The target is a C40 family peptidase from Leptotrichia, possibly a single domain of it.

Target sequence: MTSSGAASTAVRDQIISFAQTKLGSPYVWGATGPNTFDCSGFVGYVFKKAANVSLPRVSSSQATFKPRISSMNMTKGDLVFFETTGKGRISHVGIYMGNRQFIHASSGSRRVTVSSLDSNFYNKTFRWAINPFSS

Starting nanobody, numbered sequentially along the chain: DVQLVESGGGLVQAGGSLGLSCAASGTISRILQMGWYRQAPGKQREMVATSASDGTIAYADSAKGRFTISRDNAKNTVYLQMNSLKPEDTAVYYCNYVLEIAPEEEREYWGQGTQVTVSS

Computed backbone of the complex, before any changes:
Amino acid sequence: MTSSGAASTAVRDQIISFAQTKLGSPYVWGATGPNTFDCSGFVGYVFKKAANVSLPRVSSSQATFKPRISSMNMTKGDLVFFETTGKGRISHVGIYMGNRQFIHASSGSRRVTVSSLDSNFYNKTFRWAINPFSS
Amino acid sequence: DVQLVESGGGLVQAGGSLGLSCAASGTISRILQMGWYRQAPGKQREMVATSASDGTIAYADSAKGRFTISRDNAKNTVYLQMNSLKPEDTAVYYCNYVLEIAPEEEREYWGQGTQVTVSS
Repeated sequence: MTSSGAASTAVRDQIISFAQTKLGSPYVWGATGPNTFDCSGFVGYVFKKAANVSLPRVSSSQATFKPRISSMNMTKGDLVFFETTGKGRISHVGIYMGNRQFIHASSGSRRVTVSSLDSNFYNKTFRWAINPFSS
Repeated sequence: DVQLVESGGGLVQAGGSLGLSCAASGTISRILQMGWYRQAPGKQREMVATSASDGTIAYADSAKGRFTISRDNAKNTVYLQMNSLKPEDTAVYYCNYVLEIAPEEEREYWGQGTQVTVSS
């Protein structure tokens, strides 16, 4: 039975395509779209608009929305989570695009942009991923 | 500072219901999100339900259709109504508040937890 897998693949493609339409949108703390975002607001907006999935508002809650998965098992449309403040809790989120890249609203870049999990900063701060469609 | 006071836990038979509440007291800044988490023995703490100040509500799959989160903003209180309880819902339930304590500065607060035990 591959129907749920095909639907998941199609929905994951829609998420990535829609997320990419927001490249360059300004980062604004507290923003949830349609034209400005913070990190968890961007992810929430994309998932609601492209997949009708209601994610929690804050990244630390998004990180526990579904069971953790190994970084070895990520596929496009999964969520990737980081601890970027040194305070011991999840503080940042992005949408995995494959090939060790993710799209996110970055306060450092001040916009929605694509970054690499292999960059020094994101490699060190990465914590785990989730499959937002798992059951 | 902020203190969270949970109530409503206990022992219930499978198929039963429990209502949890959690009131915040102390110096309450802008509340961004209220929520419920749980932790069963030997498992990681997991999100159950969240209610954000912008109206966003999210549920874990295990809670959808059975649990309802609600809030009373005037009382700084969050509730979790749990219906159709199953033994696998047995856990310590924690309330969680995320407050904005300064521009772009958030702080999480956790209750001490309340035990929910569902017997078969």

All structures and outcomes here are computed predictions, and none has been tested by experiment.

## Trial 1: A58W

The binder with A58W is predicted to outbind the parent, here the starting nanobody, by a wide margin. In CDR2, Ala58 rests against the target's loop residues Leu55 and Pro56. Trp58 keeps that footing, extends to the target's Ser54 and Phe65, and hydrogen bonds to the Ser54 backbone. The large indole probably covers a nonpolar patch that a methyl group leaves mostly bare.

Elsewhere, the binder's Asp54 and Thr56 settle against the target's Arg57, and its Met47 meets the target's Ser61. The binder gives up hydrogen bonds from Gln33 to the backbone of target Arg57 and Val58, and from Tyr37 to target Ser61. A58W is carried forward.

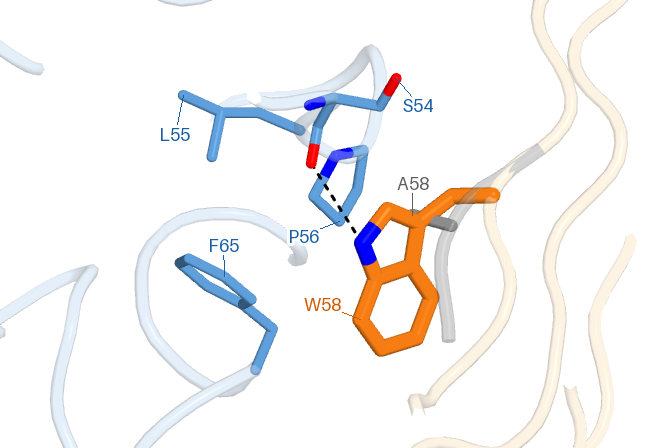
A58W beside target Ser54, Leu55, Pro56 and Phe65, with the old side chain in gray, the new one in orange and target residues in blue. Throughout, dashed lines are the polar contacts of just the one model drawn; only those that persist from model to model count as bonds in the text.

## Trial 2: E100R

E100R likely makes the binder neither tighter nor looser than the parent. Glu100, in CDR3, only grazes the target's Trp29, whereas Arg100 lies against it. The binder's Arg30 and Leu32 also reach Trp29, while its Glu104 leaves that ring and hydrogen bonds to the target's Ser107. Arginine generally pairs well with aromatic rings, but the rearranged contacts bring no clear predicted gain. The parent stays.

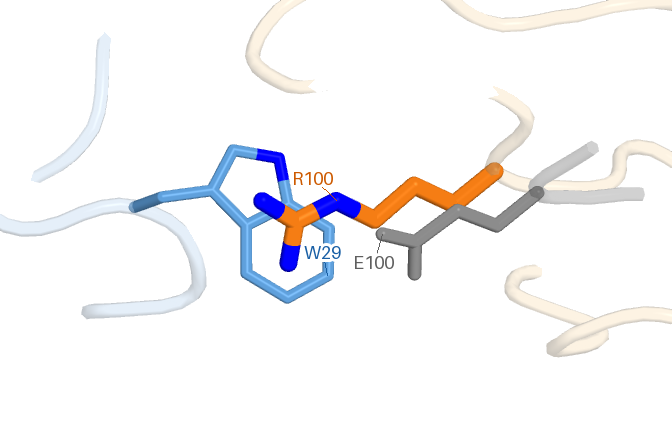
E100R next to the target's Trp29.

## Trial 3: W58S

Honestly, the W58S mutant looks like a big step backward from the parent in the prediction. Trp58 spans the target's Ser54, Leu55, Pro56 and Phe65, and with serine there the binder cannot be placed reliably at all. A small polar side chain presumably cannot stand in for the broad nonpolar face of the indole. Trp58 is kept.

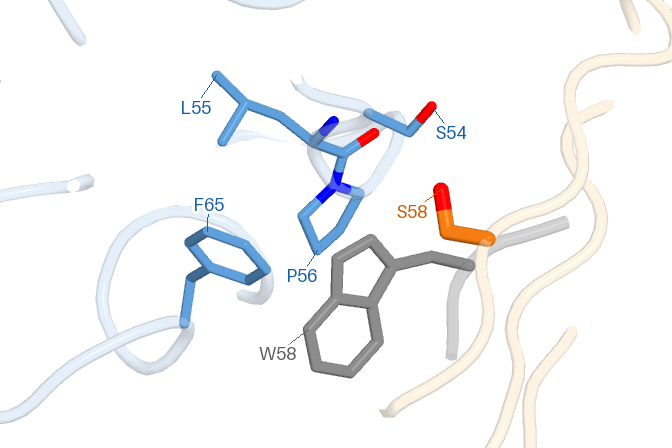
W58S with target Ser54, Leu55, Pro56 and Phe65.

## Trial 4: Q33R

Entry note: the Q33R variant is predicted to bind the target far less tightly than the parent. Gln33, in CDR1, sits against the target's Val58 and hydrogen bonds to Ser61 in a target helix. The variant has no trustworthy binding geometry, so its contacts are unknown. Arginine may be too long for this spot, or its charge may be unwelcome near the target's Arg57. The mutation is dropped.

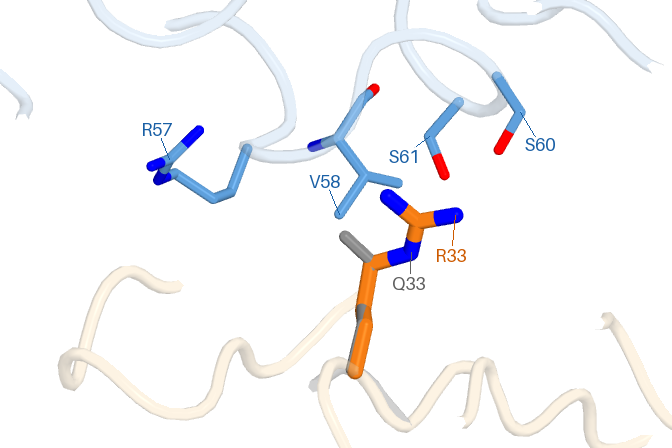
Q33R, laid onto the parent's pose, near target Arg57, Val58, Ser60 and Ser61.

## Trial 5: E105S and E106M

The binder with E105S and E106M is predicted to underperform the parent badly. In the parent's CDR3, Glu105 just brushes the target's Lys87, and Glu106 forms a salt bridge with the target's Arg89. The double mutant finds no dependable docked position. Removing acidic side chains beside these basic loop residues is a plausible cause, although the effects of the mutations cannot be separated. Neither is kept.

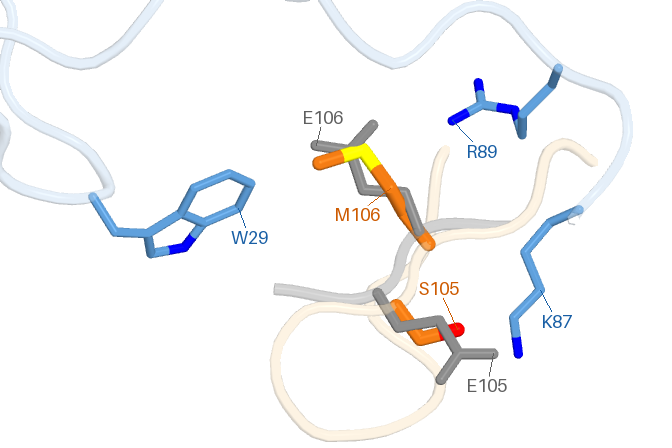
E105S and E106M, laid onto the parent's pose, with target Trp29, Lys87 and Arg89.

## Trial 6: D54L

D54L likely makes the binder much looser than the parent. The binder's Asp54, in CDR2, lies along the target's Arg57 and forms a salt bridge with it. With Leu54, the placement of the binder becomes uncertain. Leucine branches as aspartate does but offers nothing to a positively charged guanidinium group, so the lost charge pair is the natural suspect. Asp54 stays.

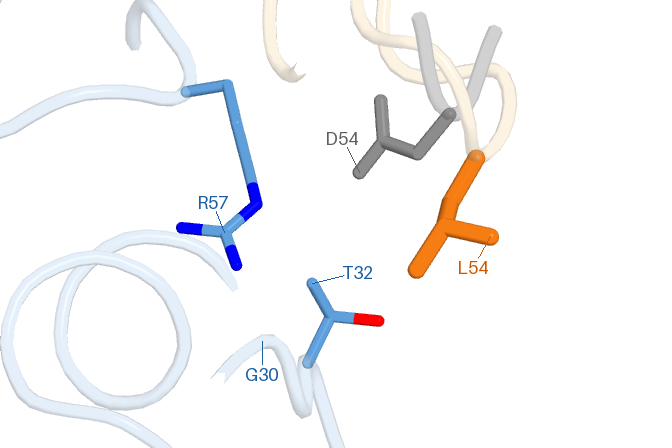
D54L near target Gly30, Thr32 and Arg57.

## Trial 7: R30K and E106N

Honestly, the mutant with R30K and E106N looks like a step backward from the parent in modelled binding. Arg30, in CDR1, makes glancing contact with the target's Trp29, and Lys30 has no lasting contact. Asn106 trades the salt bridge to target Arg89 for contact with Trp29.

The binder's Glu108 also loses its salt bridge to Arg89 and instead hydrogen bonds to the target's Ser60. Its Val98 and Glu100 gain contact with target Val58 and Trp29, respectively. Weaker charge pairing at Arg89 may explain the decline, but R30K could contribute too. Both mutations are discarded.

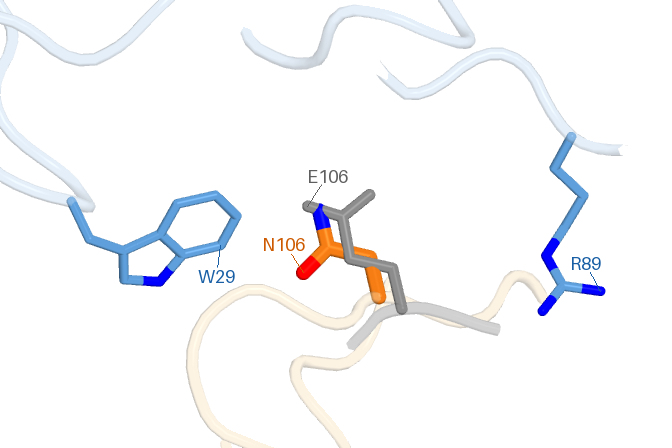
E106N with the target's Trp29 and Arg89.

## Trial 8: D54G and W58Y

Entry note: the variant with D54G and W58Y is expected to bind far less tightly than the parent. No convincing complex emerges. Glycine removes the carboxylate that pairs with the target's Arg57. Tyrosine remains aromatic, but it is smaller than tryptophan and may not reproduce the hydrogen bond to the target's Ser54 backbone. Since changing Asp54 alone can be this damaging, the trial cannot tell whether Tyr58 is tolerated. The parent is unchanged.

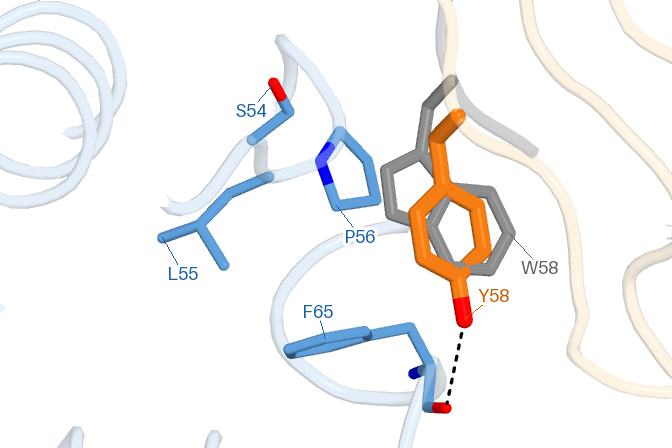
W58Y beside target Ser54, Leu55, Pro56 and Phe65.

## Trial 9: E108T

The binder with E108T is predicted to underperform the parent. Glu108, in CDR3, forms a salt bridge with the target's Arg89, while the short, neutral Thr108 makes no persistent contact with the target. The binder's Glu100 gains contact with target Trp29, apparently too little to compensate. This single mutation suggests that the negative charge at position 108 matters, and Glu108 is retained.

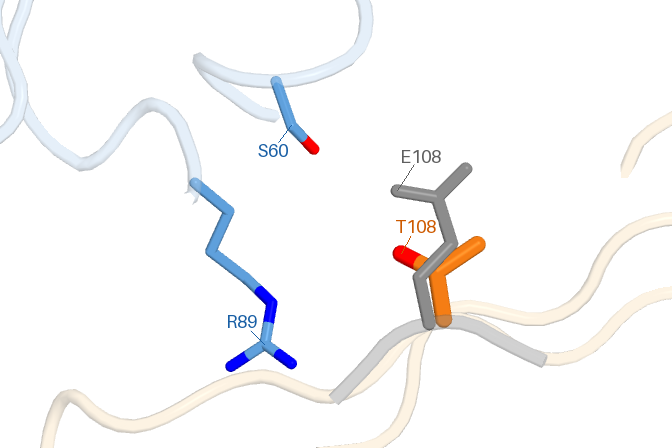
E108T near the target's Ser60 and Arg89.

## Trial 10: D54L and E105D

Together, D54L and E105D likely make the binder much looser than the parent. The salt bridge from the binder's Asp54 to the target's Arg57 is again removed, and again the binder has no reliable placement. E105D keeps the charge of a residue that only skims the target's Lys87. D54L does comparable harm alone, so E105D evidently fails to rescue it, and little more can be learned about position 105. Neither mutation is carried forward.

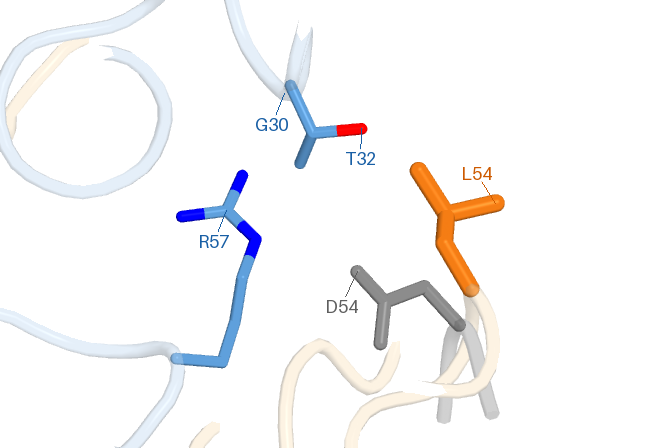
D54L with target Gly30, Thr32 and Arg57.

## Trial 11: D54Q

Honestly, the D54Q mutant looks like a large step backward from the parent in predicted binding. Gln54 rests against the target's Thr32 instead of pairing with Arg57. The binder's Thr56 also leaves Arg57, and Trp58 loses both its hydrogen bond and its packing with the target's Ser54.

The binder's Gln33 regains its hydrogen bonds to the backbone of target Arg57 and Val58, and its Val98 meets Val58, but these do not make up the difference. Polarity alone seems insufficient at position 54, where the salt bridge may help seat the rest of CDR2. The parent stays.

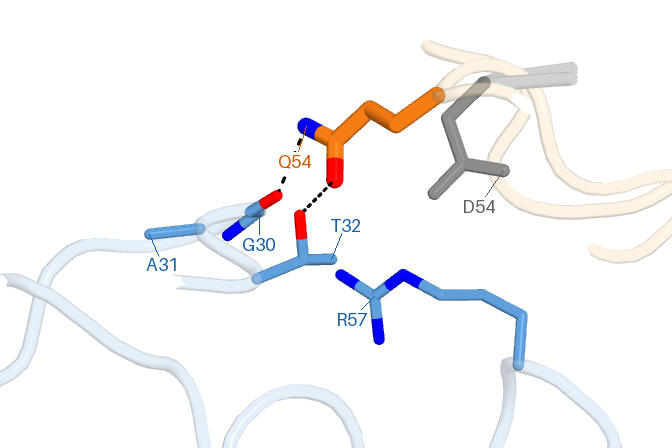
D54Q among target Gly30, Ala31, Thr32 and Arg57.

## Trial 12: E108D

Entry note: the E108D variant is predicted to bind the target more tightly than the parent. Asp108 keeps the salt bridge that Glu108 makes with the target's Arg89. The only other difference is that the binder's Trp58 eases away from the target's Ser54, so the contacts do not explain the gain. A shorter acid may give up less freedom on pairing, which would also fit the decline with uncharged threonine. E108D joins A58W in the parent.

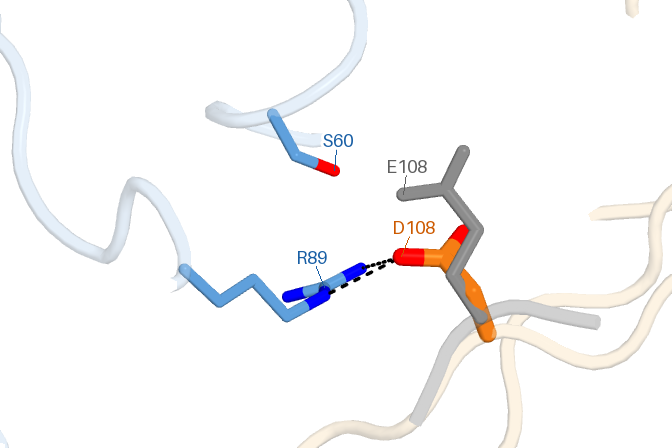
E108D beside the target's Ser60 and Arg89.

## Trial 13: D54N and R107G

The binder with D54N and R107G is predicted to fall far short of the parent. Asn54 forms no salt bridge and only brushes the target's Thr32 and Arg57. In CDR3, position 107 is in marginal contact with the target's Arg89 as either arginine or glycine. The earlier results at position 54 point toward the lost charge, though glycine could also make CDR3 more flexible. Both mutations are dropped.

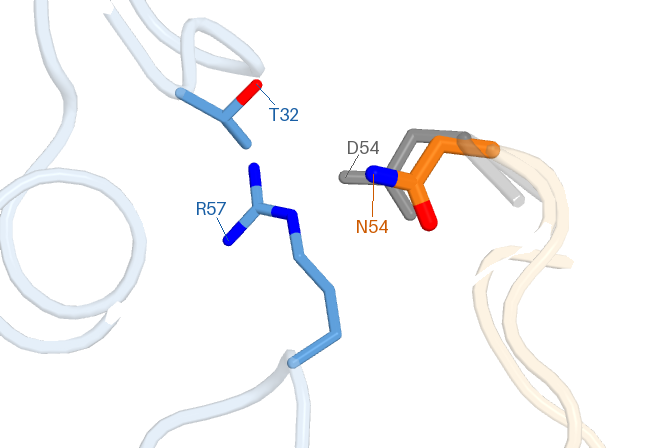
D54N near the target's Thr32 and Arg57.

## Trial 14: V98I and E100R

Together, V98I and E100R likely make the binder tighter than the parent. In CDR3, Val98 only grazes the target's Val58 and Arg89, whereas Ile98, larger by a carbon, sits firmly against Val58. Arg100 stays against the target's Trp29 but lacks the hydrogen bond that Glu100 makes to it in this parent. The binder's Glu106 adds close contact with Arg89, and its Glu104 leaves Trp29.

E100R alone made little difference on an earlier parent, which hints that better nonpolar filling by Ile98 is responsible. However, V98I is not tested alone, and the mutations may cooperate. Both are carried forward.

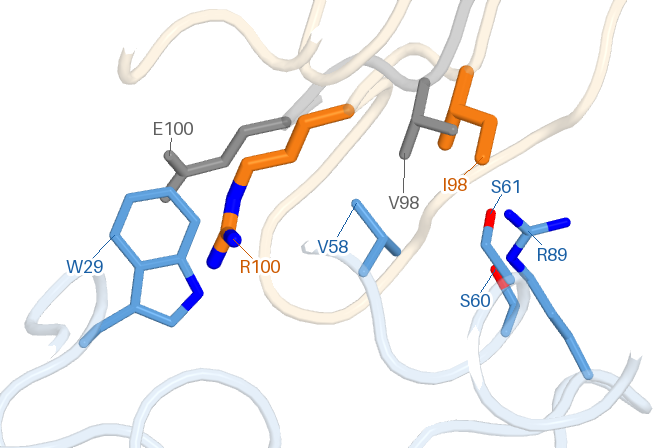
V98I and E100R with target Trp29, Val58, Ser60, Ser61 and Arg89.

## Trial 15: D54N

Honestly, the D54N mutant looks like a major step backward from the parent in computed binding. Asn54 again exchanges the salt bridge with the target's Arg57 for faint contact with Thr32 and Arg57. Asparagine nearly matches aspartate in size and shape, and no other mutation accompanies it this time. That makes it the clearest sign that the charge itself is what counts. Asp54 is kept.

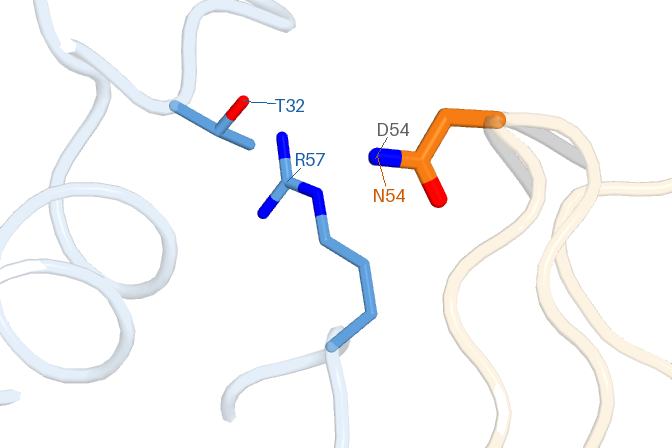
D54N alongside target Thr32 and Arg57.

## The best design and what the target wants

The best design comes from trial 14 and carries A58W, V98I, E100R and E108D. Its interface is modelled with confidence, and it is predicted to bind far better than the starting nanobody.

Final sequence: DVQLVESGGGLVQAGGSLGLSCAASGTISRILQMGWYRQAPGKQREMVATSASDGTIWYADSAKGRFTISRDNAKNTVYLQMNSLKPEDTAVYYCNYILRIAPEEERDYWGQGTQVTVSS

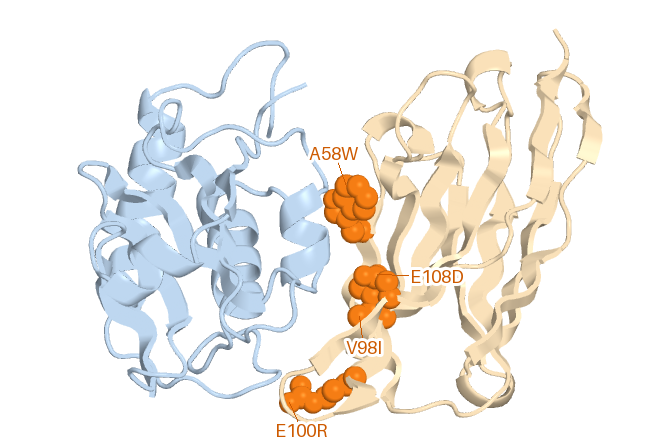
The whole final complex, with the target in pale blue, the binder in pale orange and the side chains that differ from the start as orange spheres.

The predictions favor a binder anchored by CDR2. Position 58 does best with tryptophan, covering the target's Ser54, Leu55, Pro56 and Phe65, and position 54 calls for aspartate against the target's Arg57. In CDR3, they favor acids facing the target's Arg89: aspartate over glutamate at 108 and, on less direct evidence, glutamate at 106.

Around the target's Val58, the favored design keeps Gln33, which also hydrogen bonds to target Ser61, and places isoleucine at 98. The binder's Arg30, Leu32 and Arg100 meet the target's Trp29, although position 100 appears to accept either charge.

The predictions argue against small side chains at binder position 58, arginine at 33, and removing the negative charges that face the target's arginines. Above all, they disfavor a neutral residue at binder position 54, even one shaped like aspartate.